# Reading an Antibody Interface, One Mutation at a Time

The target is an HNH nuclease domain-containing protein from Dictyostelium, and the binder is an antibody Fv with one heavy-chain and one light-chain variable domain. The site poses a mixed chemical problem. Much of it is loop, crowded with arginines and aspartates, so positive and negative charges sit close together. Between them lie a few greasy or aromatic patches. A binder has to satisfy the polar groups and still find something to pack against.

Everything said here about structure and binding is computed; none of it has been measured in a laboratory.

Target sequence: MLKNNYNNKKEQRQKQQQRPRDLKIYINPSGYRKYYDENSKSWKFTHRTVGQRKVGRELYANEVVHHINKDTSDNRYSNLVVLKKNIHEQVHKSSYNESNCCFRCGRGSHWSSSCYASNDIDGNEL

Starting design, heavy chain then light chain: VH: EVQLVESGGGLIQPGGSLRLSCAASGLTLSGNIMHWVRQAPGKGLEWVSVLFYRGTTSYADSVKGRFTISRNNSKNTLYLQMNSLRAEDTAIYYCARDNNFYFDSWGQGTLVTVSS VL: DIQMTQSPSSVSASVGDRVTITCRASQGIYNELAWYQQKPGKAPQLLIYAASTLQSGVPPRFSGSGSGTDFTLTITSLQPEDFASYYCQQGYDGDPLTFGGGTKVEIK

Predicted starting complex, target first:
């Protein structure tokens, strides 16, 4: 997950117990939370990091992480789902809720948990 | 320096209502994720509620429907409206800042006692 | 809900002792665990986050270890100011955030 990105270093103050001084967090104009990852020396989106944890791998270029309740500050595990970009576009068009489409293939006939499709609604191999 | 100062606790009868306040300085509530966490006397810590800075709220099952978290951005103050209070709501209530799911700043707490 | 089971509930110790406190999660939480110190009459303070990263200002005698389900807080040479209660907290998904039952470290 977020790998101790609230890292910090000590200034010479004696055991200053108190506050993290070195947490680097930025909220972009669209409301997405970013943090500075000391290992990669780069800023990363919190929601994409949580999405990668959910799928157990790095995200592909055609994947996005969707906030189910559309609140971009709510990066709880249960509020994020990794979608292919074409399915994400479908979700935005359909006034999303769980009854509108399968998050795996994009069809309105079943849930993603029951999806046996070999291709998504646009014909891309799954 | 971040400071969080709770107030509004006191003695109340079961079924009563109380509103807690948490005045913040050194941080802006509209850019932070804030929680209420409580601690019954002699017991451990229990999460109560969260307010995300874009407005989503969530509540522990034990308080859902009775408590409401909110804020006033111009006063930089977080609130917990507590209705239909029960004896098991007796606790010290803390407000706390969430920084990636860890509470890096806490207020001193305010005691709520619900007793006949 | 992710249940956090903390042990022991209390420990009696002397200055200079090594103290070990354990915390077990009811499911895997990777390294998403924090430790808090709470002195009597005071609010908790963050001590360790991400299982093993010391918060700024925390003395190096404190250490955290573990991942998955089993986590440990160790104080290698107990000092007078370390007599307090300690709580673990999982930060894995936030639905809800949950704490261990606490460990009271008392002077012998």
């Amino acid at each position: 997950m977020l790998k101790n990105n609230y890292n910090n270093k000590k200034e010479q103050r004696q055991k200053q117990q108190q506050r993290p001084r070195d947490l680097k967090i930025y909220i972009n104009p669209s409301g997405y939370r970013k943090y500075y990852d000391e290992n990669s020396k780069s800023w990363k989106f919190t929601h994409r990091t949580v999405g990668q944890r959910k799928v157990g791998r790095e995200l592909y270029a055609n994947e996005v992480v969707h906030h189910i309740n559309k609140d971009t500050s709510d990066n709880r595990y249960s509020n994020l789902v990794v979608l292919k970009k074409n399915i994400h576009e479908q979700v935005h068009k359909s006034s999303y809720n769980e009854s509108n489409c399968c998050f795996r293939c994009g069809r309105g006939s079943h849930w993603s948990s029951s999806c046996y499709a070999s291709n998504d609604i646009d014909g891309n191999e799954l | 320096e971040v400071q969080l100062v709770e107030s509004g606790g006191g003695l109340i009868q079961p079924g009563g209502s109380l509103r807690l306040s948490c005045a913040a300085s050194g941080l802006t509530l509209s850019g932070n994720i804030m929680h209420w966490v409580r601690q019954a006397p002699g017991k451990g810590l229990e999460w109560v509620s969260v307010l995300f800075y874009r407005g989503t709220t969530s509540y522990a099952d034990s308080v859902k429907g009775r408590f409401t978290i909110s804020r006033n951005n111009s006063k930089n103050t977080l609130y917990l409206q507590m209705n239909s209070l029960r004896a098991e709501d007796t606790a010290i209530y803390y407000c706390a800042r969430d920084n990636n799911f860890y509470f890096d700043s806490w207020g001193q707490g305010t005691l709520v006692t619900v007793s006949s | 809900d992710i249940q956090m089971t903390q042990s022991p509930s209390s420990v009696s110790a002397s200055v200079g002792d090594r103290v070990t406190i354990t915390c077990r999660a009811s499911q895997g939480i990777y390294n998403e665990l924090a430790w808090y110190q709470q002195k009597p009459g005071k609010a908790p303070q963050l001590l360790i986050y991400a299982a093993s990263t010391l918060q700024s200002g925390v003395p190096p005698r404190f250490s955290g270890s573990g991942s998955g389900t089993d986590f440990t807080l160790t104080i290698t040479s107990l000092q007078p100011e370390d007599f307090a209660s300690y709580y673990c907290q999982q930060g894995y998904d936030g639905d809800p955030l949950t704490f261990g039952g606490g460990t009271k470290v008392e002077i012998k």

Residues are numbered sequentially along each chain, so the numbers may differ from standard antibody schemes. On the target, the polar groups include Arg21, Asp22, Arg33, Arg53, Asp71 and Arg76, while Pro20, Leu23, Ile25 and Tyr77 offer surfaces for packing. The starting design is the first current lead, and the model cannot place it reliably on the target. Without a dependable pose, we can compare predicted outcomes but cannot trace them to contacts.

## 1. Heavy-chain R54L + N100G

If heavy-chain R54L + N100G is made, the binder is predicted to bind the target worse. The current lead stays as it is. Arg54 sits in CDR-H2 and Asn100 in CDR-H3. The first mutation swaps a positive charge for a greasy side chain, and the second removes a polar side chain altogether. A loss of polar character may matter on so charged a site, but that is an inference: neither design has a dependable pose, and the pair cannot be separated.

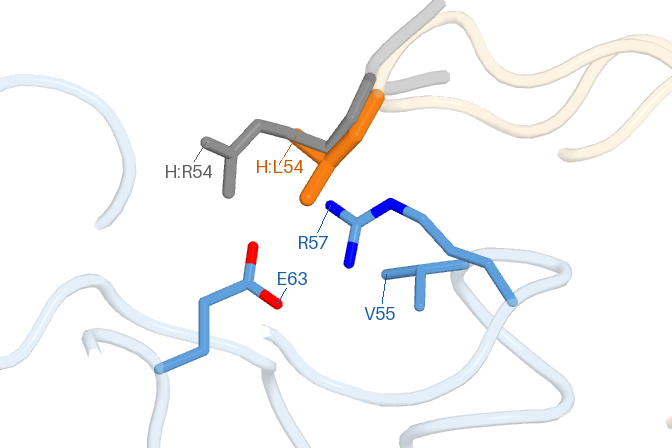
Close-up of heavy-chain R54L, the old binder laid onto the new pose, with the old side chain gray, the new one orange and target residues Val55, Arg57 and Glu63 blue. Throughout, dashed lines are the polar contacts of just the one model drawn; some don't hold up in repeat predictions, and the text doesn't count them.

## 2. Heavy-chain F52S

Consider heavy-chain F52S, which is predicted to worsen binding. The current lead is kept. Phe52 is in CDR-H2, and serine replaces its large aromatic ring with a small polar group. The likely cost is packing surface, since serine has little to offer. No reliable contacts are available before or after the change, so this remains a guess from side-chain chemistry.

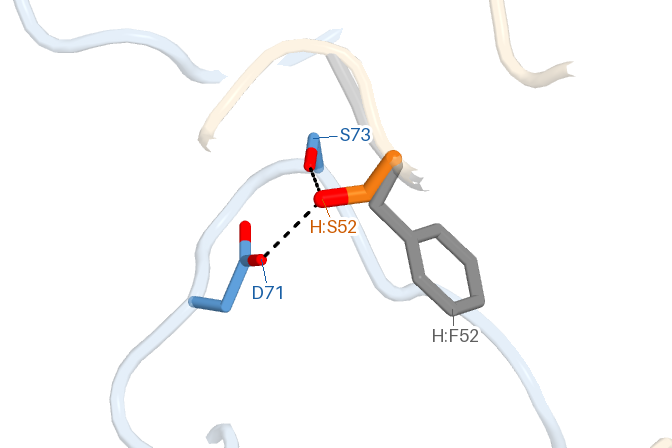
Close-up of heavy-chain F52S, the old binder laid onto the new pose, with target residues Asp71 and Ser73 drawn.

## 3. Heavy-chain T56H + F101Y

After heavy-chain T56H + F101Y, the binder is predicted to bind more loosely, and the current lead does not change. Thr56 lies in CDR-H2 and Phe101 in CDR-H3. Histidine is bulkier than threonine and brings a ring; tyrosine keeps the ring of phenylalanine and adds a hydroxyl. Without a trustworthy pose on either side, the contacts do not tell us which mutation is responsible, or why.

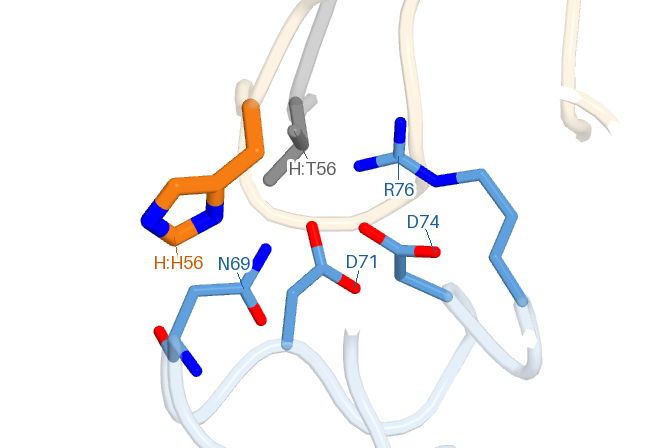
Close-up of heavy-chain T56H, with target residues Asn69, Asp71, Asp74 and Arg76 drawn.

## 4. Heavy-chain F52W + light-chain E32F

Heavy-chain F52W + light-chain E32F vs. the current lead, in predicted binding: advantage to the current lead, which carries on unchanged. At heavy-chain position 52, one aromatic side chain replaces another, and tryptophan is the larger. In CDR-L1, E32F exchanges a negative charge for a greasy ring. Losing that charge could hurt beside a target rich in arginine, but this is only an inference. The poses remain too uncertain to assign the loss to either chain.

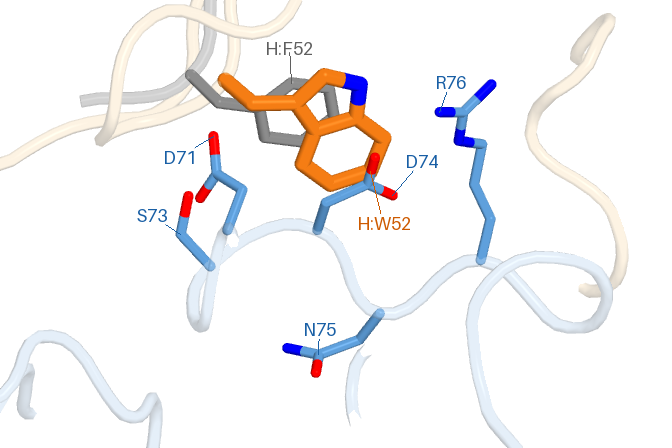
Close-up of heavy-chain F52W, with target residues Asp71, Ser73, Asp74, Asn75 and Arg76 drawn.

## 5. Heavy-chain I33L + T56E

Heavy-chain I33L + T56E is predicted to render the binder less potent at binding the target. The current lead remains the starting design. Ile33, in CDR-H1, becomes leucine, a greasy side chain of similar size but different shape. Thr56, in CDR-H2, becomes glutamate, which is longer and negatively charged. The second is the more drastic change chemically, yet no contacts can be read with confidence, so the result stays unexplained.

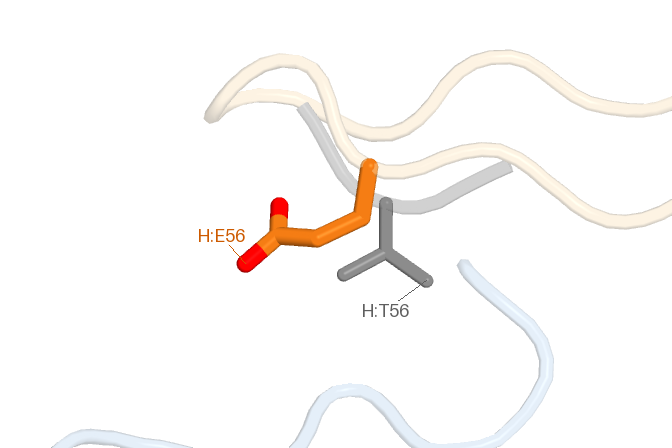
Close-up of heavy-chain T56E, the old binder laid onto the new pose, with no target residue close enough to be drawn.

## 6. Light-chain L54M + Y92R

If light-chain L54M + Y92R is made, the binder is predicted to bind the target better. Both mutations are carried forward, and this design becomes the current lead. It also has contacts we can read. In CDR-L2, Met54 rests against the target's Pro20 while its backbone hydrogen-bonds with the backbone of Arg21. In CDR-L3, Arg92 lies against the target's Tyr77. An arginine against an aromatic ring is a familiar favorable pairing, which may help here. The earlier contacts of Leu54 and Tyr92 are unknown, however, and the two mutations share the credit.

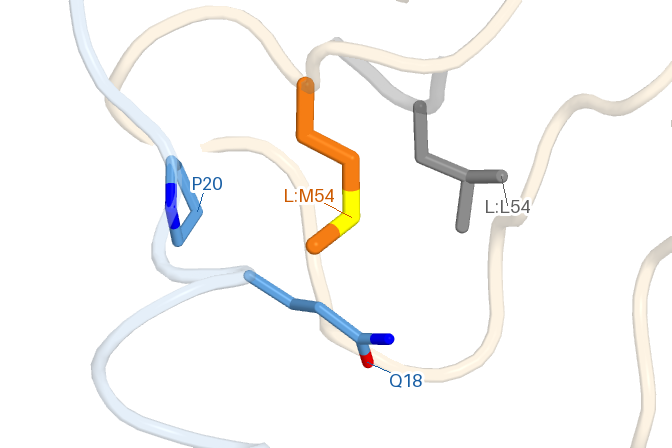
Close-up of light-chain L54M, with target residues Gln18 and Pro20 drawn.

## 7. Heavy-chain T56K

Consider heavy-chain T56K, which is predicted to worsen binding by a large margin. The current lead is unchanged. In that lead, Thr56 hydrogen-bonds to the target's Asp71 through both its side chain and its backbone, and packs against the same residue. With lysine the model loses its reliable placement. A positive charge might seem welcome near an aspartate, so charge alone does not predict this result. The longer side chain may simply fit badly where a small one sits.

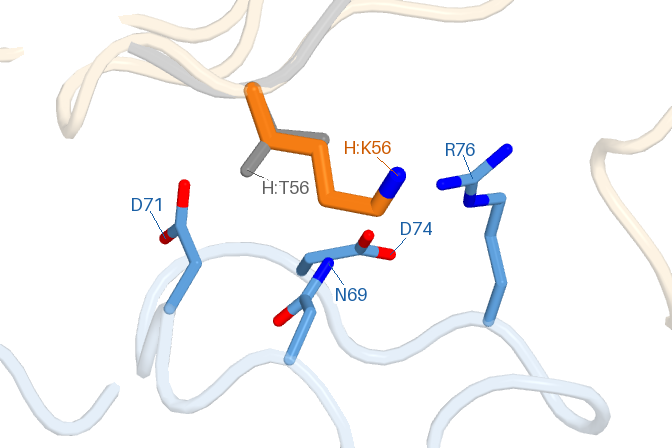
Close-up of heavy-chain T56K, the variant laid onto the earlier design's pose, with target residues Asn69, Asp71, Asp74 and Arg76 drawn.

## 8. Heavy-chain F52L

After heavy-chain F52L, the binder is predicted to bind much more loosely, so the current lead stays. Phe52 packs against the target's Ser73, Asp74 and Arg76. Leucine is still greasy, but it is smaller and has no aromatic ring, and the predicted pose is no longer dependable. The ring is probably part of what this spot needs, as greasiness alone does not preserve the predicted binding.

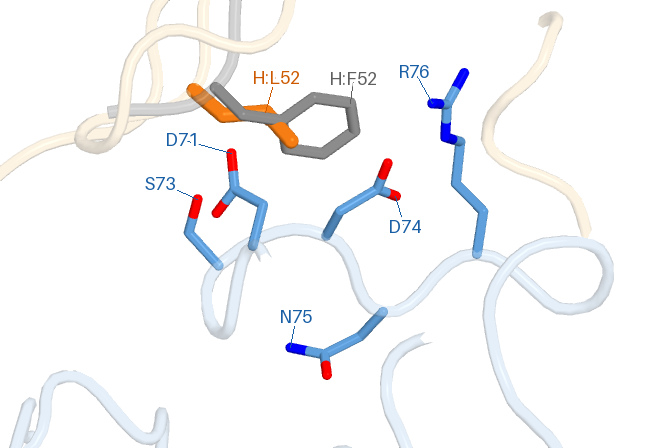
Close-up of heavy-chain F52L, with target residues Asp71, Ser73, Asp74, Asn75 and Arg76 drawn.

## 9. Light-chain S56W

Light-chain S56W vs. the current lead, in predicted binding: about a tie. The mutation is not carried forward. In CDR-L2, Ser56 hydrogen-bonds to the target's Asp22 through its side chain and its backbone. Trp56 gives up both bonds and packs on Pro20 instead. Elsewhere, light-chain Tyr30 loses its hydrogen bond to the backbone of Arg53, and Met54 loses its packing on Pro20. The new aromatic packing may roughly pay for what is lost.

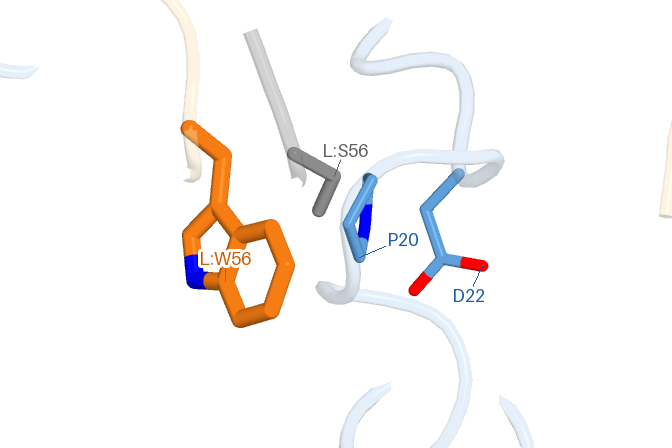
Close-up of light-chain S56W, with target residues Pro20 and Asp22 drawn.

## 10. Heavy-chain I33Y + light-chain R92I

Heavy-chain I33Y + light-chain R92I is predicted to render the binder far less potent at binding the target. The current lead stands. Before the change, heavy-chain Ile33 makes only slight contact with the target's Arg33 and Ser73, while light-chain Arg92 packs on Tyr77. Afterwards neither position can be placed reliably. Tyrosine adds bulk at 33, and isoleucine removes the charge at 92; either could disturb the fit, and the pair does not show which does.

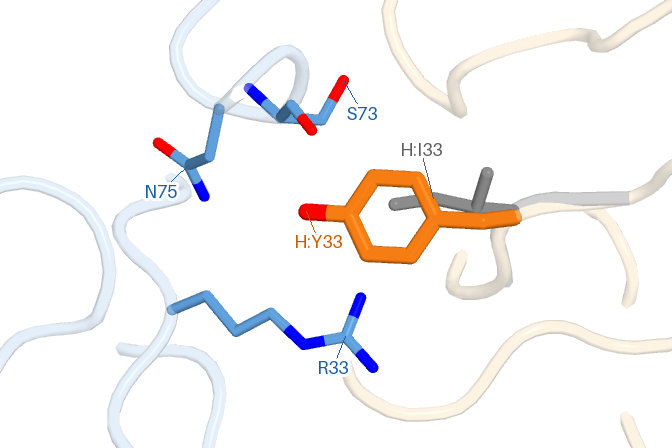
Close-up of heavy-chain I33Y, the variant laid onto the earlier design's pose, with target residues Arg33, Ser73 and Asn75 drawn.

## 11. Light-chain S56V + D93G

If light-chain S56V + D93G is made, the binder is predicted to bind the target better. Both mutations are kept, giving a new current lead. Val56 exchanges the two hydrogen bonds of Ser56 to Asp22 for packing against Arg21 and Asp22. In CDR-L3, Asp93 has no lasting contact with the target, and Gly93 comes only lightly near Arg76 and Tyr77. Nearby, light-chain Asp95 gains packing on Arg76. The new packing at 56 may compensate for the lost polar bonds, but the gain belongs to the pair.

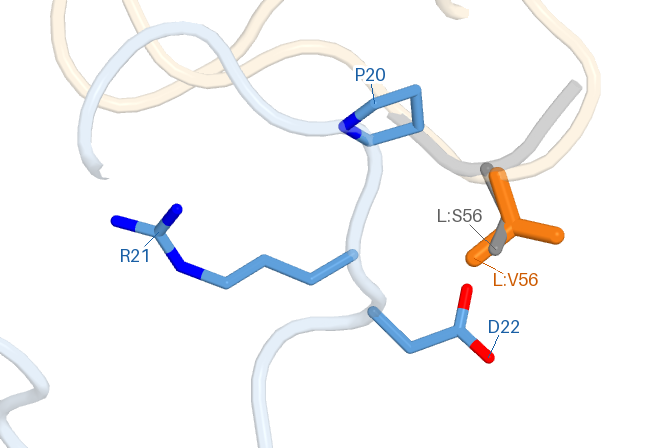
Close-up of light-chain S56V, with target residues Pro20, Arg21 and Asp22 drawn.

## 12. Light-chain G94Y

Consider light-chain G94Y, which is predicted to worsen binding. The current lead is retained. Gly94, in CDR-L3, has only a slight contact with the target's Arg76, whereas Tyr94 packs on Tyr77. There are other gains: the backbone of heavy-chain Tyr53 hydrogen-bonds to Ser73, and heavy-chain Asn100 bonds to Thr46. Against these, light-chain Asp95 loses its hydrogen bond to Ser78. The added bulk may disturb its neighbor, though the contacts alone do not account for the result.

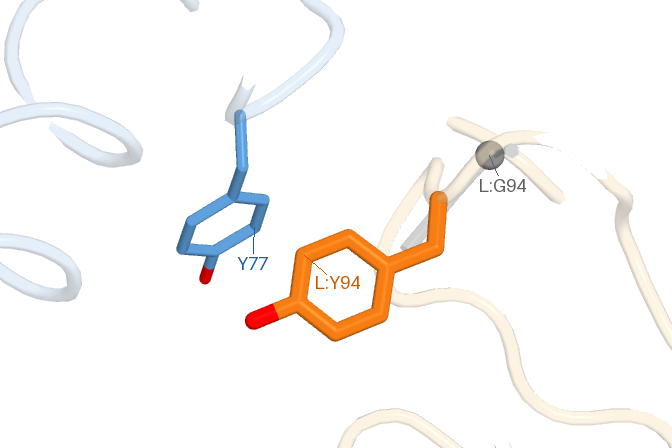
Close-up of light-chain G94Y, the old binder laid onto the new pose, with target residue Tyr77 drawn.

## 13. Heavy-chain Y53Q

After heavy-chain Y53Q, the binder is predicted to bind much tighter, and this design becomes the current lead. Tyr53, in CDR-H2, packs on the target's Ile27 and Ser73, and its side chain hydrogen-bonds to the backbone of Gly31. Gln53 gives these up except for the packing on Ser73. It gains a hydrogen bond to Arg33 and a backbone hydrogen bond to Ser73.

The neighbors change too. Heavy-chain Ile33 now packs on Arg33 and Ser73. Heavy-chain Arg54 loses its contacts with Ser30 and Ser73 but gains a backbone hydrogen bond to Asp71. A polar side chain probably suits the charged Arg33 better than a bulky aromatic one. As a single mutation, Y53Q earns the predicted gain by itself.

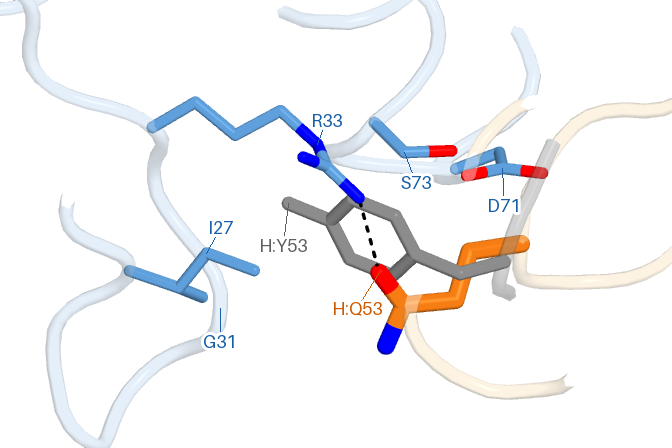
Close-up of heavy-chain Y53Q, with target residues Ile27, Gly31, Arg33, Asp71 and Ser73 drawn.

## 14. Light-chain Y49N + S52N

Light-chain Y49N + S52N vs. the current lead, in predicted binding: a large advantage to the current lead, which is kept. Tyr49 is a framework residue. It packs on the target's Arg21 and Leu23, and its side chain hydrogen-bonds to the backbone of Arg21. Asn49 retains only a faint contact with Leu23. Position 52, in CDR-L2, has no steady contact before or after. Heavy-chain Asn99 and Tyr102 also lose their packing on Leu23, and light-chain Met54 loses its backbone bond with Arg21. The missing aromatic ring at 49 is the likelier cause, though the pair was not split.

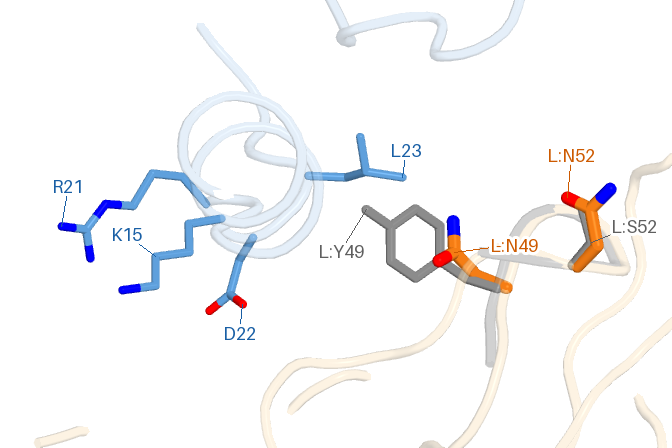
Close-up of light-chain Y49N and S52N, with target residues Lys15, Arg21, Asp22 and Leu23 drawn.

## 15. Heavy-chain Y102K + light-chain Y30W

Heavy-chain Y102K + light-chain Y30W is predicted to render the binder far less potent at binding the target. The current lead does not move. In CDR-H3, Tyr102 packs on the target's Leu23, and Lys102 still does. In CDR-L1, Tyr30 packs on Arg53 and its side chain hydrogen-bonds to that residue's backbone; Trp30 loses the bond but packs on Arg53 and Tyr77.

Other losses are heavy-chain Asn100 packing on Ile25, light-chain Tyr49 packing on Arg21, and light-chain Gln55 bonding to Asp22. A charged lysine is a poorer partner for greasy Leu23 than an aromatic ring, which may contribute, but the two mutations remain entangled.

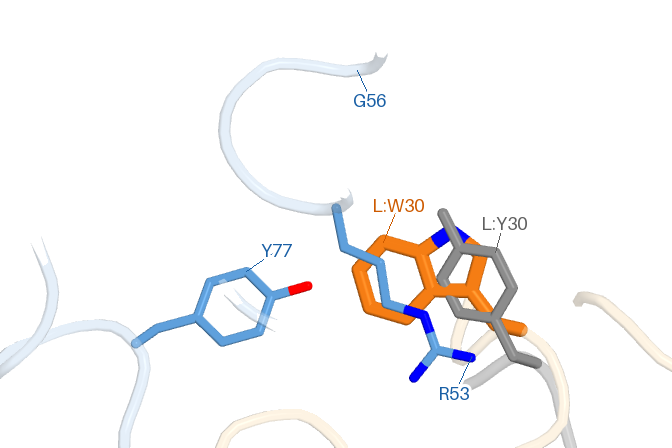
Close-up of light-chain Y30W, with target residues Arg53, Gly56 and Tyr77 drawn.

## 16. Heavy-chain F52L + light-chain D95E

If heavy-chain F52L + light-chain D95E is made, the binder is predicted to bind the target far worse. The current lead holds. Phe52 again packs on Ser73, Asp74 and Arg76. In CDR-L3, Asp95 forms a salt bridge with Arg76, packs on it, and hydrogen-bonds to both the side chain and the backbone of Ser78. With both mutations, the reliable pose disappears. F52L alone already did large predicted harm in an earlier lead, so it may suffice here. Whether the longer glutamate adds to the damage is unknown.

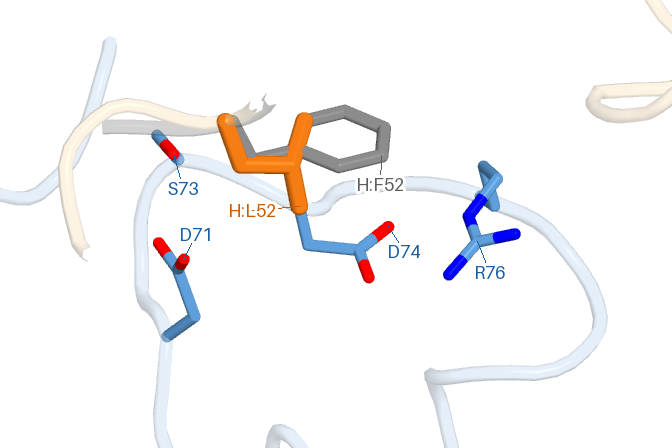
Close-up of heavy-chain F52L, the variant laid onto the earlier design's pose, with target residues Asp71, Ser73, Asp74 and Arg76 drawn.

## 17. Heavy-chain R54W + light-chain V56L

Consider heavy-chain R54W + light-chain V56L, which is predicted to worsen binding by a large margin. The current lead is unchanged. The side chain of Arg54 hydrogen-bonds to the backbone of Lys70, while its backbone bonds to Asp71, against which it also packs. Light-chain Val56 packs on Arg21 and Asp22. Neither replacement can be placed with confidence. Tryptophan lacks arginine's positive charge, a plausible loss beside Asp71, but V56L was not tested separately.

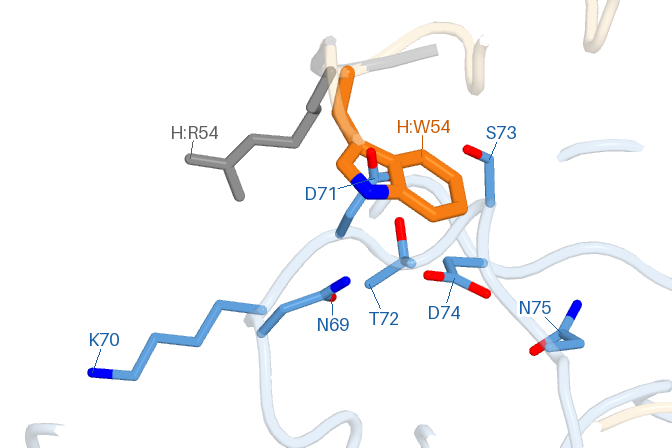
Close-up of heavy-chain R54W, the variant laid onto the earlier design's pose, with target residues Asn69, Lys70, Asp71, Thr72, Ser73, Asp74 and Asn75 drawn.

## The design that leads overall

The best design overall is the one reached with heavy-chain Y53Q in step 13. It also carries light-chain L54M, Y92R, S56V and D93G. It is predicted to bind far better than the starting design, and its modelled interface is confident.

Overall best design, heavy chain then light chain: VH: EVQLVESGGGLIQPGGSLRLSCAASGLTLSGNIMHWVRQAPGKGLEWVSVLFQRGTTSYADSVKGRFTISRNNSKNTLYLQMNSLRAEDTAIYYCARDNNFYFDSWGQGTLVTVSS VL: DIQMTQSPSSVSASVGDRVTITCRASQGIYNELAWYQQKPGKAPQLLIYAASTMQVGVPPRFSGSGSGTDFTLTITSLQPEDFASYYCQQGRGGDPLTFGGGTKVEIK

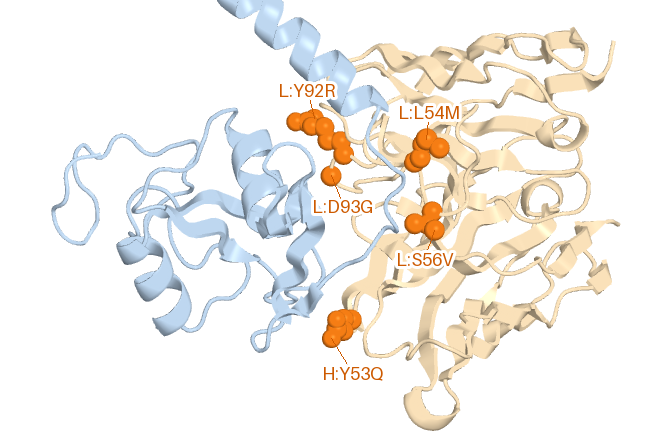
The whole final complex, target pale blue and binder pale orange, with the side chains that differ from the start shown as orange spheres.

## What this target wants from a binder

The predictions favor a CDR-H2 that combines one aromatic ring with several polar groups. Heavy-chain position 52 favors phenylalanine: leucine alone is far worse, serine alone is worse, and tryptophan is worse in a pair. Position 53 favors glutamine over tyrosine, the clearest single gain. Position 54 appears to want arginine, though both replacements came with partners. Position 56 favors small, polar threonine; lysine alone is far worse, and histidine and glutamate each fall short in pairs.

In CDR-H3, Asn99, Asn100 and Tyr102 reach the target's greasier patch around Leu23 and Ile25, with Asn100 also bonding to Thr46. Changes at 100 and 102 do worse, but only in company.

On the light chain, the predictions favor negative charge facing arginine: Glu32 pairs with Arg53, and Asp95 with Arg76. Tyr49 supplies an aromatic contact to Arg21 and Leu23. The tests at these three positions all came in pairs, so their individual weight is uncertain. Position 56 is more forgiving, since tryptophan ties with serine and valine belongs to an improving pair, but leucine appears in a losing one. Met54 and Arg92 arrive together, so their separate worth is unknown. Position 94 favors glycine over tyrosine.

What the predictions advise against is crowding heavy-chain 56 or light-chain 94 with a larger side chain, or giving up the ring at heavy-chain 52 for something smaller. A new contact is not enough by itself: Tyr94 gains packing and still loses ground.